Minibinder design against a DUF523 domain-containing protein from Bacillota

Target sequence: MRSKKIILTSHCILNQNSVVESLARAKGAFGFVKDLVESGVGIIQLPCPEFRFLGITRKPMEKADYDNPEYRKLCQKLFMPVLEDLLVYIENGYEFCGIIGINQSPTCSISGNRGVFMEEIFKLLSSKGIEPKYFEVPEDYNDEKDSAKLFDKIKNTLGL

Starting binder sequence: QRRFYYYSDDPDFLSAFVDYFFDFMREVRAENPGQSNAYFSRVAFDSFDEAYDDFYDEYYANQ

Predicted starting complex, target first:
């Protein structure tokens, strides 16, 4: 029986091979992704606008380096198909549990100085009356030590 | 190019554009009933920039 629960995740949560090499924190997916899969929630992986915009050899940058009309339109463009699908799920009684982002990311942070992609995502969701719950992987998250503890927090915050 | 310089942070613009773009995609789906979801995803991606700039010009034409 299907859970009818959906979450969105930043691209790199399932794919640390997409991040700036010096910032990678795991071999592939973060360890807690195994627990997400076992929980039965449907996982929609967001595209990575940084990867699409600058490629695999990009250097670490700050929000100001991404805060321009071209990047913002790319972010909207990348999210539109996700929004379209999400609305179909919601119209069919599925629960949109929320979004998992990356604290302090210039693109994918949600709290504080919100990343550019998340700013555009939240604007697009708001245009359809959707105000999602969210959780963020901490800046100091250590995948070898913190994976199980982080999953417990994700589960409680997003109602998984 | 001009489309890269036009960006609106007006919530009313964004809401109206989303409706416009989804109406456009609804018509594309109606005109192409045998096509895959991958086809429609590609159409949406390829059409976004032109649709945005066309809508931007129309939305602000009365300023």
């Amino acid at each position: 029986m299907r859970s009818k629960k959906i979450i969105l995740t930043s691209h790199c949560i399932l794919n640390q091979n997409s991040v700036v090499e010096s910032l990678a924190r795991a071999k592939g997916a973060f360890g807690f992704v195994k627990d997400l899969v076992e929980s039965g929630v449907g996982i929609i992986q967001l595209p990575c606008p940084e990867f699409r915009f600058l490629g695999i050899t990009r250097k670490p940058m700050e929000k100001a380096d991404y805060d321009n009309p071209e990047y913002r339109k790319l972010c909207q463009k990348l999210f539109m198909p996700v929004l379209e699908d999400l609305l179909v799920y919601i119209e069919n009684g599925y629960e949109f549990c929320g979004i998992i982002g990356i604290n302090q990311s210039p693109t994918c942070s949600i709290s504080g100085n919100r990343g550019v992609f998340m700013e555009e995502i939240f604007k697009l969701l708001s245009s359809k009356g959707i105000e999602p719950k969210y959780f963020e992987v901490p800046e100091d998250y250590n995948d070898e030590k913190d994976s199980a503890k982080l999953f417990d927090k994700i589960k409680n915050t997003l109602g998984l | 190019q001009r489309r890269f310089y036009y960006y609106s942070d007006d919530p009313d613009f964004l809401s109206a554009f989303v409706d416009y773009f989804f109406d456009f995609m609804r018509e594309v789906r109606a005109e192409n009933p045998g096509q895959s979801n991958a086809y429609f995803s590609r159409v949406a991606f390829d059409s976004f920039d032109e649709a945005y700039d066309d809508f931007y010009d129309e939305y602000y034409a009365n300023q």

All structures and binding outcomes here come from prediction, and none has been measured.

Round 1 makes F48D in the binder's second helix, where F48 lies against target residues Q76, K77 and M80. Judged against the starting design, which is the initial reference, the predicted effect on binding is a large reduction. The mutant cannot be placed on the target with any confidence, and the mutation is dropped. Aspartate is short and charged, so it probably cannot replace the nonpolar cover that the ring gives these side chains.

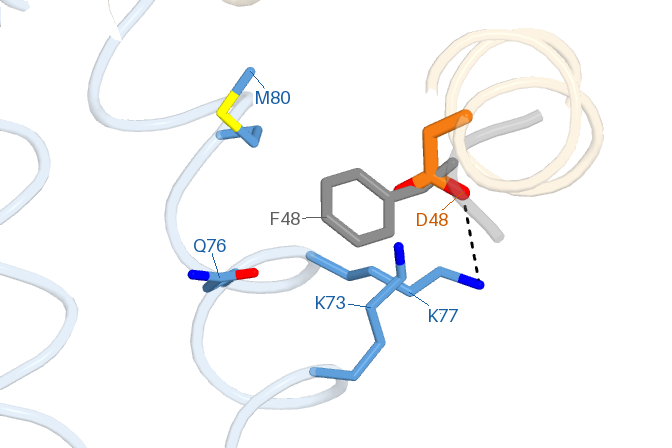
Binder mutation F48D, with the old side chain in gray, the new one in orange, and target K73, Q76, K77 and M80 in blue. Here and below, any dashes link polar atoms that lie close in one sampled model; only those that persist from model to model count as bonds in the text.

Round 2 tries Y7R in the binder's opening loop. Y7 contacts target P69, R72 and E120, and hydrogen bonds to E120 and K123. The prediction is unfavorable, so the reference stands. R7 finds no lasting partner, while binder Y6 trades its backbone hydrogen bond to target K73 for contacts with R72 and E120. A positive charge may sit poorly among the target's R72, K73 and K123.

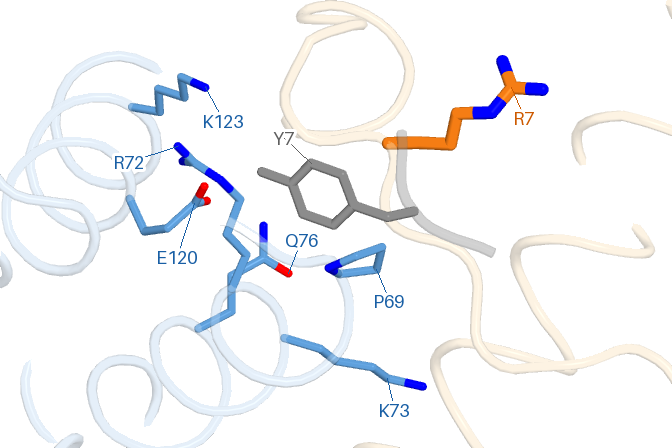
Y7R with target P69, R72, K73, Q76, E120 and K123.

Round 3 makes F45E in the second helix, replacing a ring that rests against target K77. The mutation seems binding-neutral in the model and is not kept. E45 only grazes K77, which suggests that this ring matters less than F48 does.

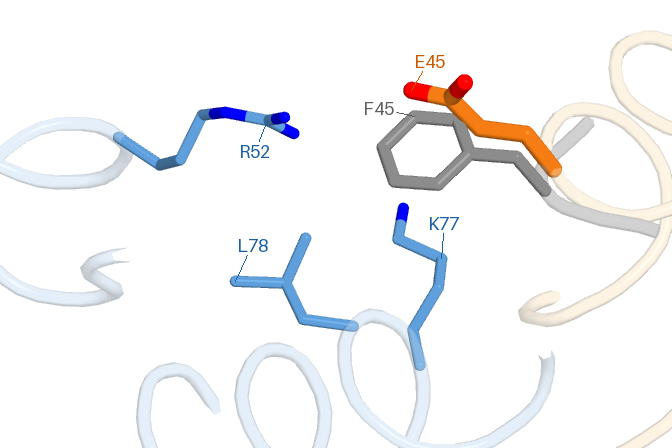
F45E with target R52, K77 and L78.

Round 4 tests S41D, also in the second helix, where the serine has no consistent contact with the target. The computed effect on binding is a large improvement, and the mutant becomes the reference. D41 makes only a glancing contact with target P81, too little to explain a change of this size.

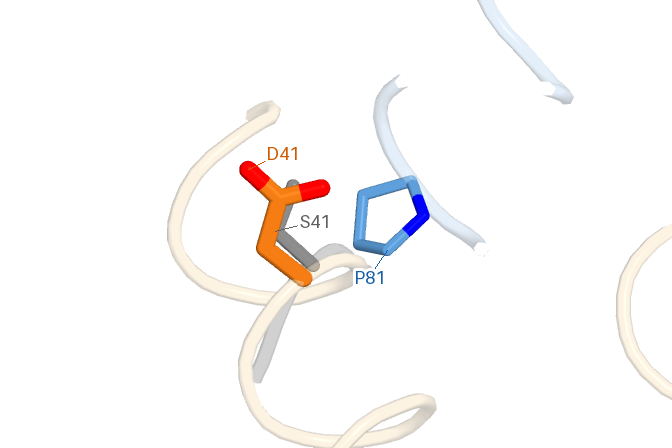
S41D with target P81.

Round 5 makes F21L in the first helix, where F21 sits against target M80. The mutation is predicted to be unfavorable and is set aside. L21 still meets M80, binder F17 joins it there, and binder S15 picks up target S127, including a hydrogen bond to its backbone. Since these additions do not compensate, a broad aromatic face may suit the methionine better than a smaller, branched side chain.

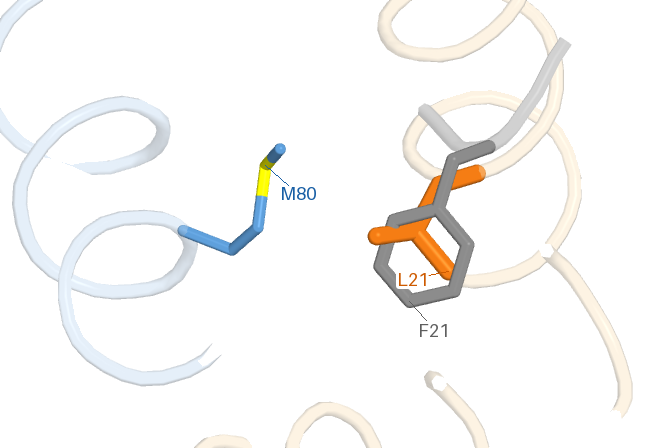
F21L with target M80.

Round 6 tries Y5H in the opening loop. In the current reference, Y5 leans on target E70 and hydrogen bonds to it. Predicted binding seems unaffected, and the tyrosine stays. H5 loses E70 and just brushes target P69, so the hydrogen bond appears dispensable.

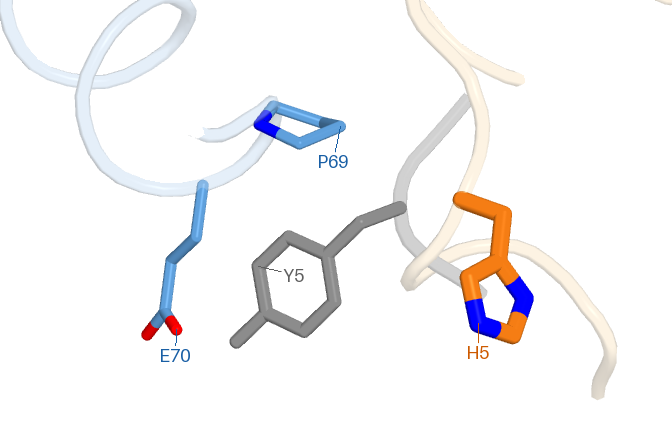
Y5H with target P69 and E70.

Round 7 returns to the ring beside target M80 with F21I. Relative to the reference, the modelled effect is a reduction in binding, and F21 is retained. I21 keeps the M80 contact, while binder Y5 no longer rests on target E70. Leucine and isoleucine both fall short here, suggesting that the position needs the size or flat shape of the ring as well as its hydrophobicity.

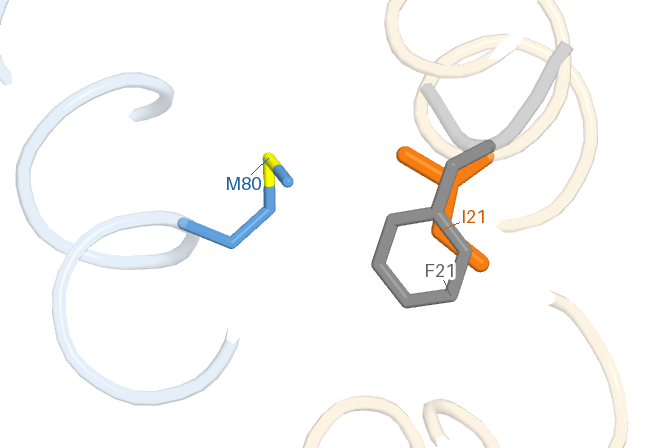
F21I with target M80.

Round 8 makes V18I in the first helix. V18 is only in marginal reach of target M80, L83, L124, S127 and K128. The prediction is favorable, and V18I joins S41D in the reference. I18 settles against L83, L124 and K128, so its extra carbon probably fills space that valine leaves open. Elsewhere, binder D9 gains contact with target K123 and binder S15 meets S127 and hydrogen bonds to its backbone, while binder Y7 loses target P69.

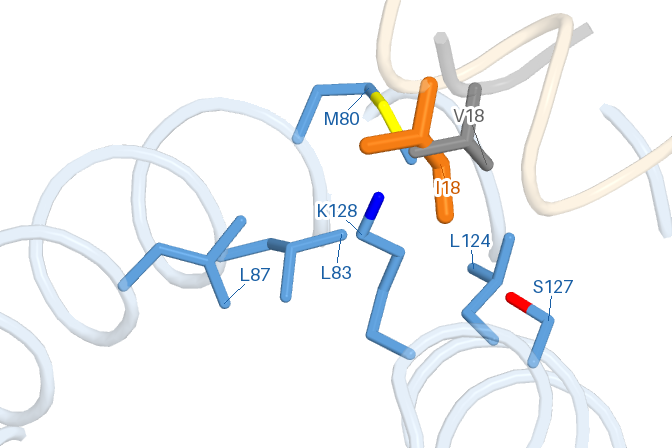
V18I with target M80, L83, L87, L124, S127 and K128.

Round 9 tests Y7L. At this stage Y7 contacts target R72 and E120 and hydrogen bonds to E120 and K123. The swap looks binding-neutral in the prediction and is not adopted. L7 lies along target R72, K73 and Q76, while contacts between binder D9 and target K123, and between binder Y52 and target K73, disappear. Leucine is tolerated where arginine is not, so an uncharged side chain that can pack may matter more than the tyrosine's hydrogen bonds.

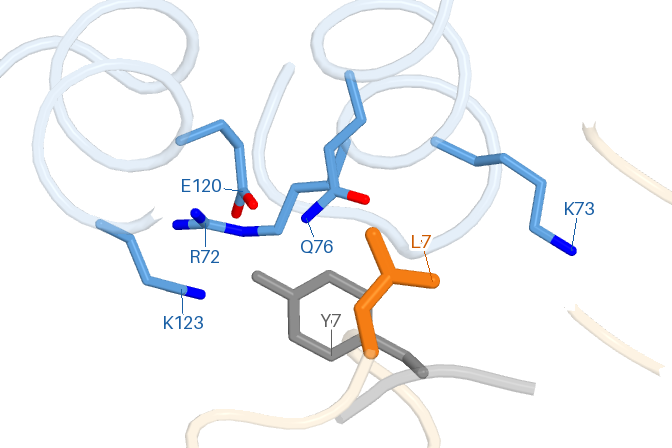
Y7L with target R72, K73, Q76, E120 and K123.

Round 10 makes E50D at a position in the second helix that does not engage the target. The expected effect on binding is neutral, and the reference is unchanged. D50 does not engage it either, and shortening the side chain preserves its charge.

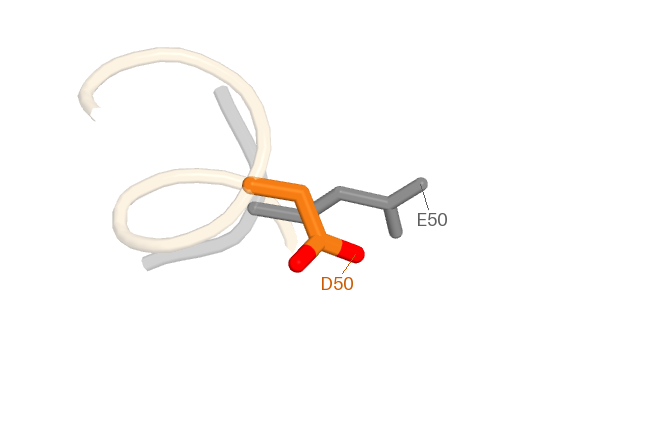
E50D, with no target residue near enough to draw.

Round 11 tries F48K, again replacing the ring that covers target Q76, K77 and M80. The computed result is unfavorable, and the mutation is rejected. K48 reaches the same residues and hydrogen bonds to Q76. Binder L14 gains target S127 and binder S15 hydrogen bonds to target K128, but binder Y7 lets go of target E120 and K123. Lysine's long carbon chain may replace part of the ring's packing, which aspartate cannot do, though it brings a positive charge near the target's K77.

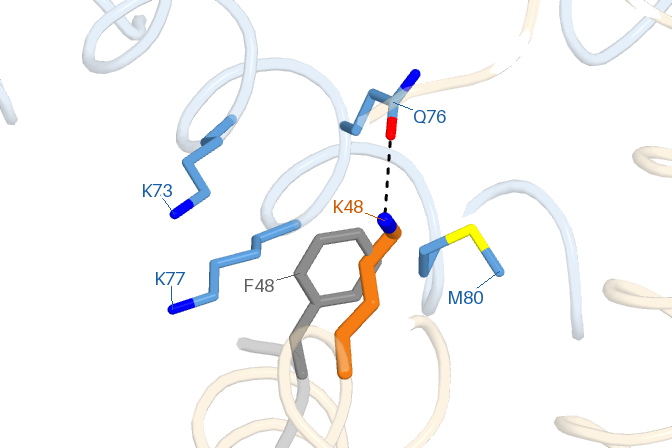
F48K with target K73, Q76, K77 and M80.

Round 12 combines Y5K, Y6D and F22M. In the loop, Y5 contacts target P69, E70 and K73, and Y6 skims K73; in the first helix, F22 spans target M80, L83, E84 and L87. Together the mutations seem to hurt predicted binding, and none is kept. K5 and D6 hold no stable contacts, and M22 retains only L83 and E84. Binder Y7 gains target Q76 but loses its hydrogen bond to K123. Lost packing in either the loop or the helix could be responsible, and this round cannot separate them.

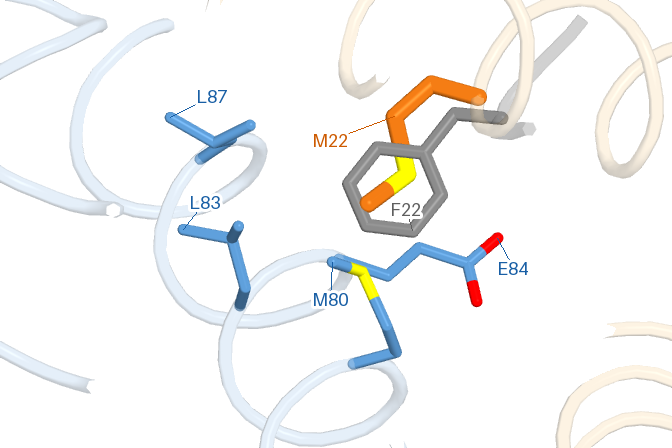
F22M with target M80, L83, E84 and L87.

Round 13 makes D49R in the second helix, reversing the charge of a residue that forms a salt bridge with target K77. The predicted effect against the reference is neutral, and D49 stays. R49 gives up the bridge and sits near the like charge of target K73, while binder F45 shifts from target L74 to P81. The bridge apparently contributes little, perhaps because surface charges are screened by water.

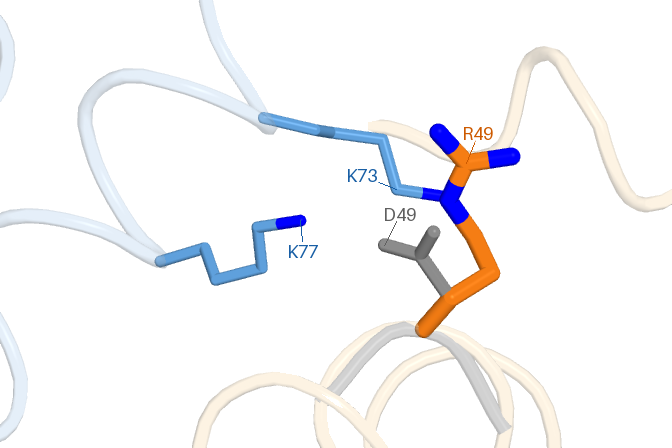
D49R with target K73 and K77.

Round 14 tests L14Y in the first helix, where L14 touches target K123. The model shows no real effect on binding, so the mutation is not carried forward. Y14 keeps K123, adds target L124 and Q76, and hydrogen bonds to Q76. Binder S8 gains a backbone hydrogen bond to K123 as binder D9 loses contact with it. There seems to be room for a ring, but the added contacts bring no net gain.

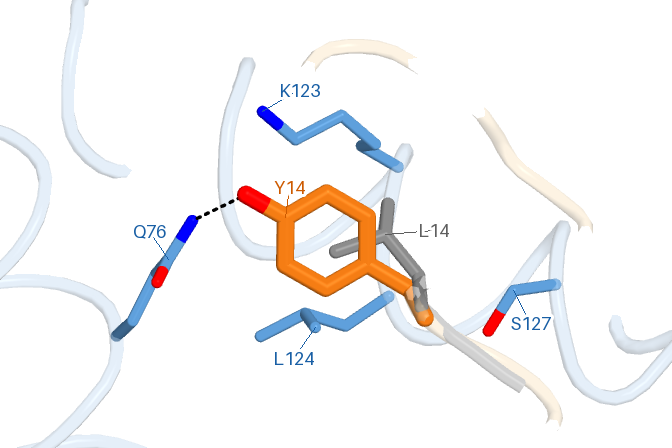
L14Y with target Q76, K123, L124 and S127.

Round 15 combines N32H, in the loop between the helices, with N37R and E50D in the second helix. None of the original residues is in regular contact with the target. The set seems neutral for predicted binding and is left out. R37 forms a salt bridge with target D85, while H32 and D50 remain unengaged. A new charge pair at the edge of the site appears to add little, at least in this combination.

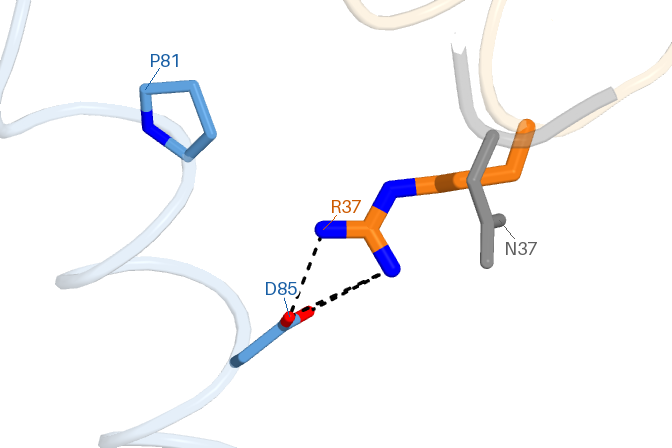
N37R with target P81 and D85.

Round 16 makes F48Y, adding a hydroxyl to the ring against target Q76, K77 and M80. The computed effect on binding is neutral, and the reference keeps F48. Y48 preserves those contacts and hydrogen bonds to Q76. Lysine also makes that bond yet fares worse, so the uncharged aromatic ring is probably what counts.

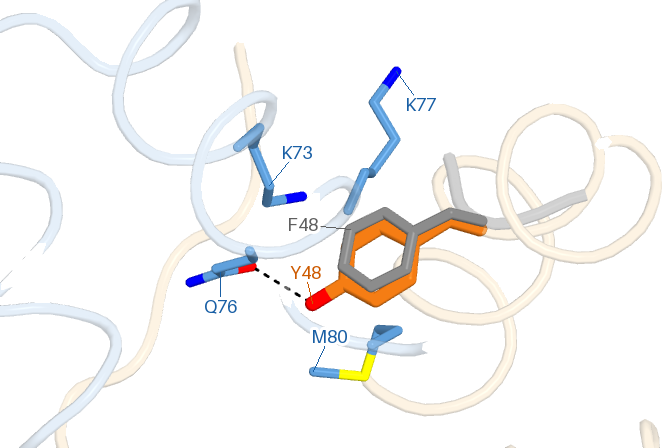
F48Y with target K73, Q76, K77 and M80.

Round 17 tries D53E in the second helix, where D53 forms a salt bridge with target K73. No effect on binding is predicted, and the reference stands. E53 has no persistent target contact, suggesting that this bridge, like that of D49, is expendable.

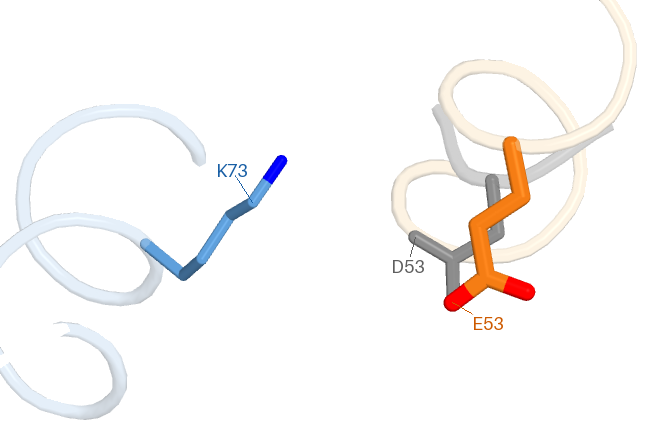
D53E with target K73.

Round 18 makes R2Q near the binder's N-terminus, where R2 has no settled partner on the target. The mutation seems binding-neutral in the model and is not taken up. Q2 has no partner either, consistent with a position outside the working interface.

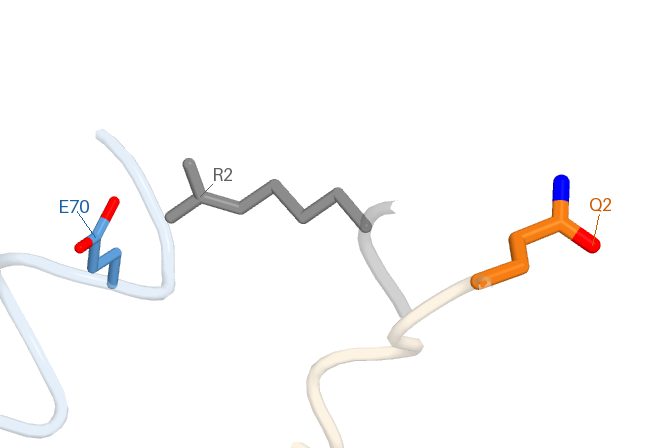
R2Q with target E70.

Round 19 combines Y6K and Y7L in the loop with A44S in the second helix. Y6 lightly touches target K73, Y7 contacts target R72 and E120 and hydrogen bonds to E120 and K123, and A44 stays clear of the target. The predicted effect is an improvement in binding, and all three mutations enter the reference. K6 makes a backbone hydrogen bond to K73, L7 rests against target P69 and K73, and S44 just reaches target M80 and P81. The loop may be better seated around K73, but no single mutation can be credited. Y7L alone is neutral in round 9, so the gain probably involves the other changes or their combination.

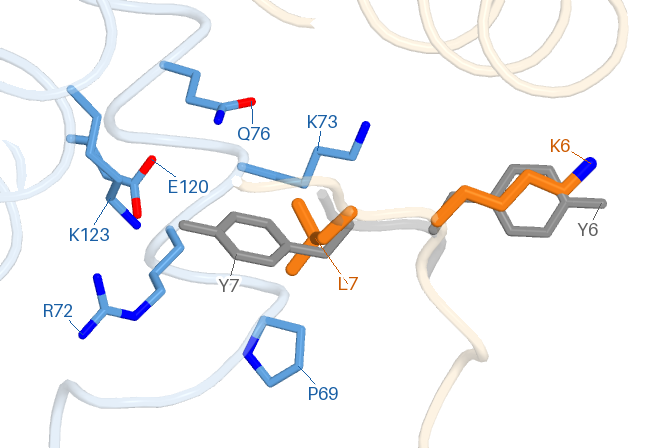
Y7L and Y6K with target P69, R72, K73, Q76, E120 and K123.

The best design overall is the round 19 mutant, carrying Y6K, Y7L, V18I, S41D and A44S. Its interface is modelled with confidence, and it is predicted to bind far better than the starting design.

Final binder sequence: QRRFYKLSDDPDFLSAFIDYFFDFMREVRAENPGQSNAYFDRVSFDSFDEAYDDFYDEYYANQ

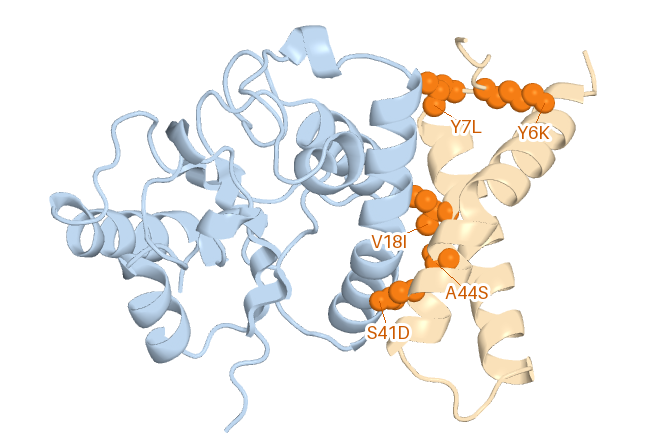
The final complex, with the target in pale blue, the binder in pale orange, and side chains that differ from the start as orange spheres.

For this target, the predictions favor nonpolar cover over the helical surface around M80, L83 and L124. On the binder, that means an aromatic ring at 48 (phenylalanine or tyrosine), phenylalanine at 21, and isoleucine rather than valine at 18. F22 extends the patch to target L87, although it is never varied alone. Aspartate at binder position 41, beside target P81, gives the largest predicted gain, for reasons the contacts leave unclear. In the binder's loop, the predictions favor an uncharged side chain at 7, with K6 and L7 near target K73 doing best as a set with S44.

Charge pairs around this core seem less important. The salt bridges of binder D49 and D53 can each be lost at no predicted cost, while those from binder D9, D19 and R29 to target K123, K128 and E84 are not tested directly. Binder positions 5, 14 and 45 tolerate the single substitutions tried. The changes to avoid, by these predictions, are a charged residue at binder position 48, especially aspartate, leucine or isoleucine at 21, and arginine at 7.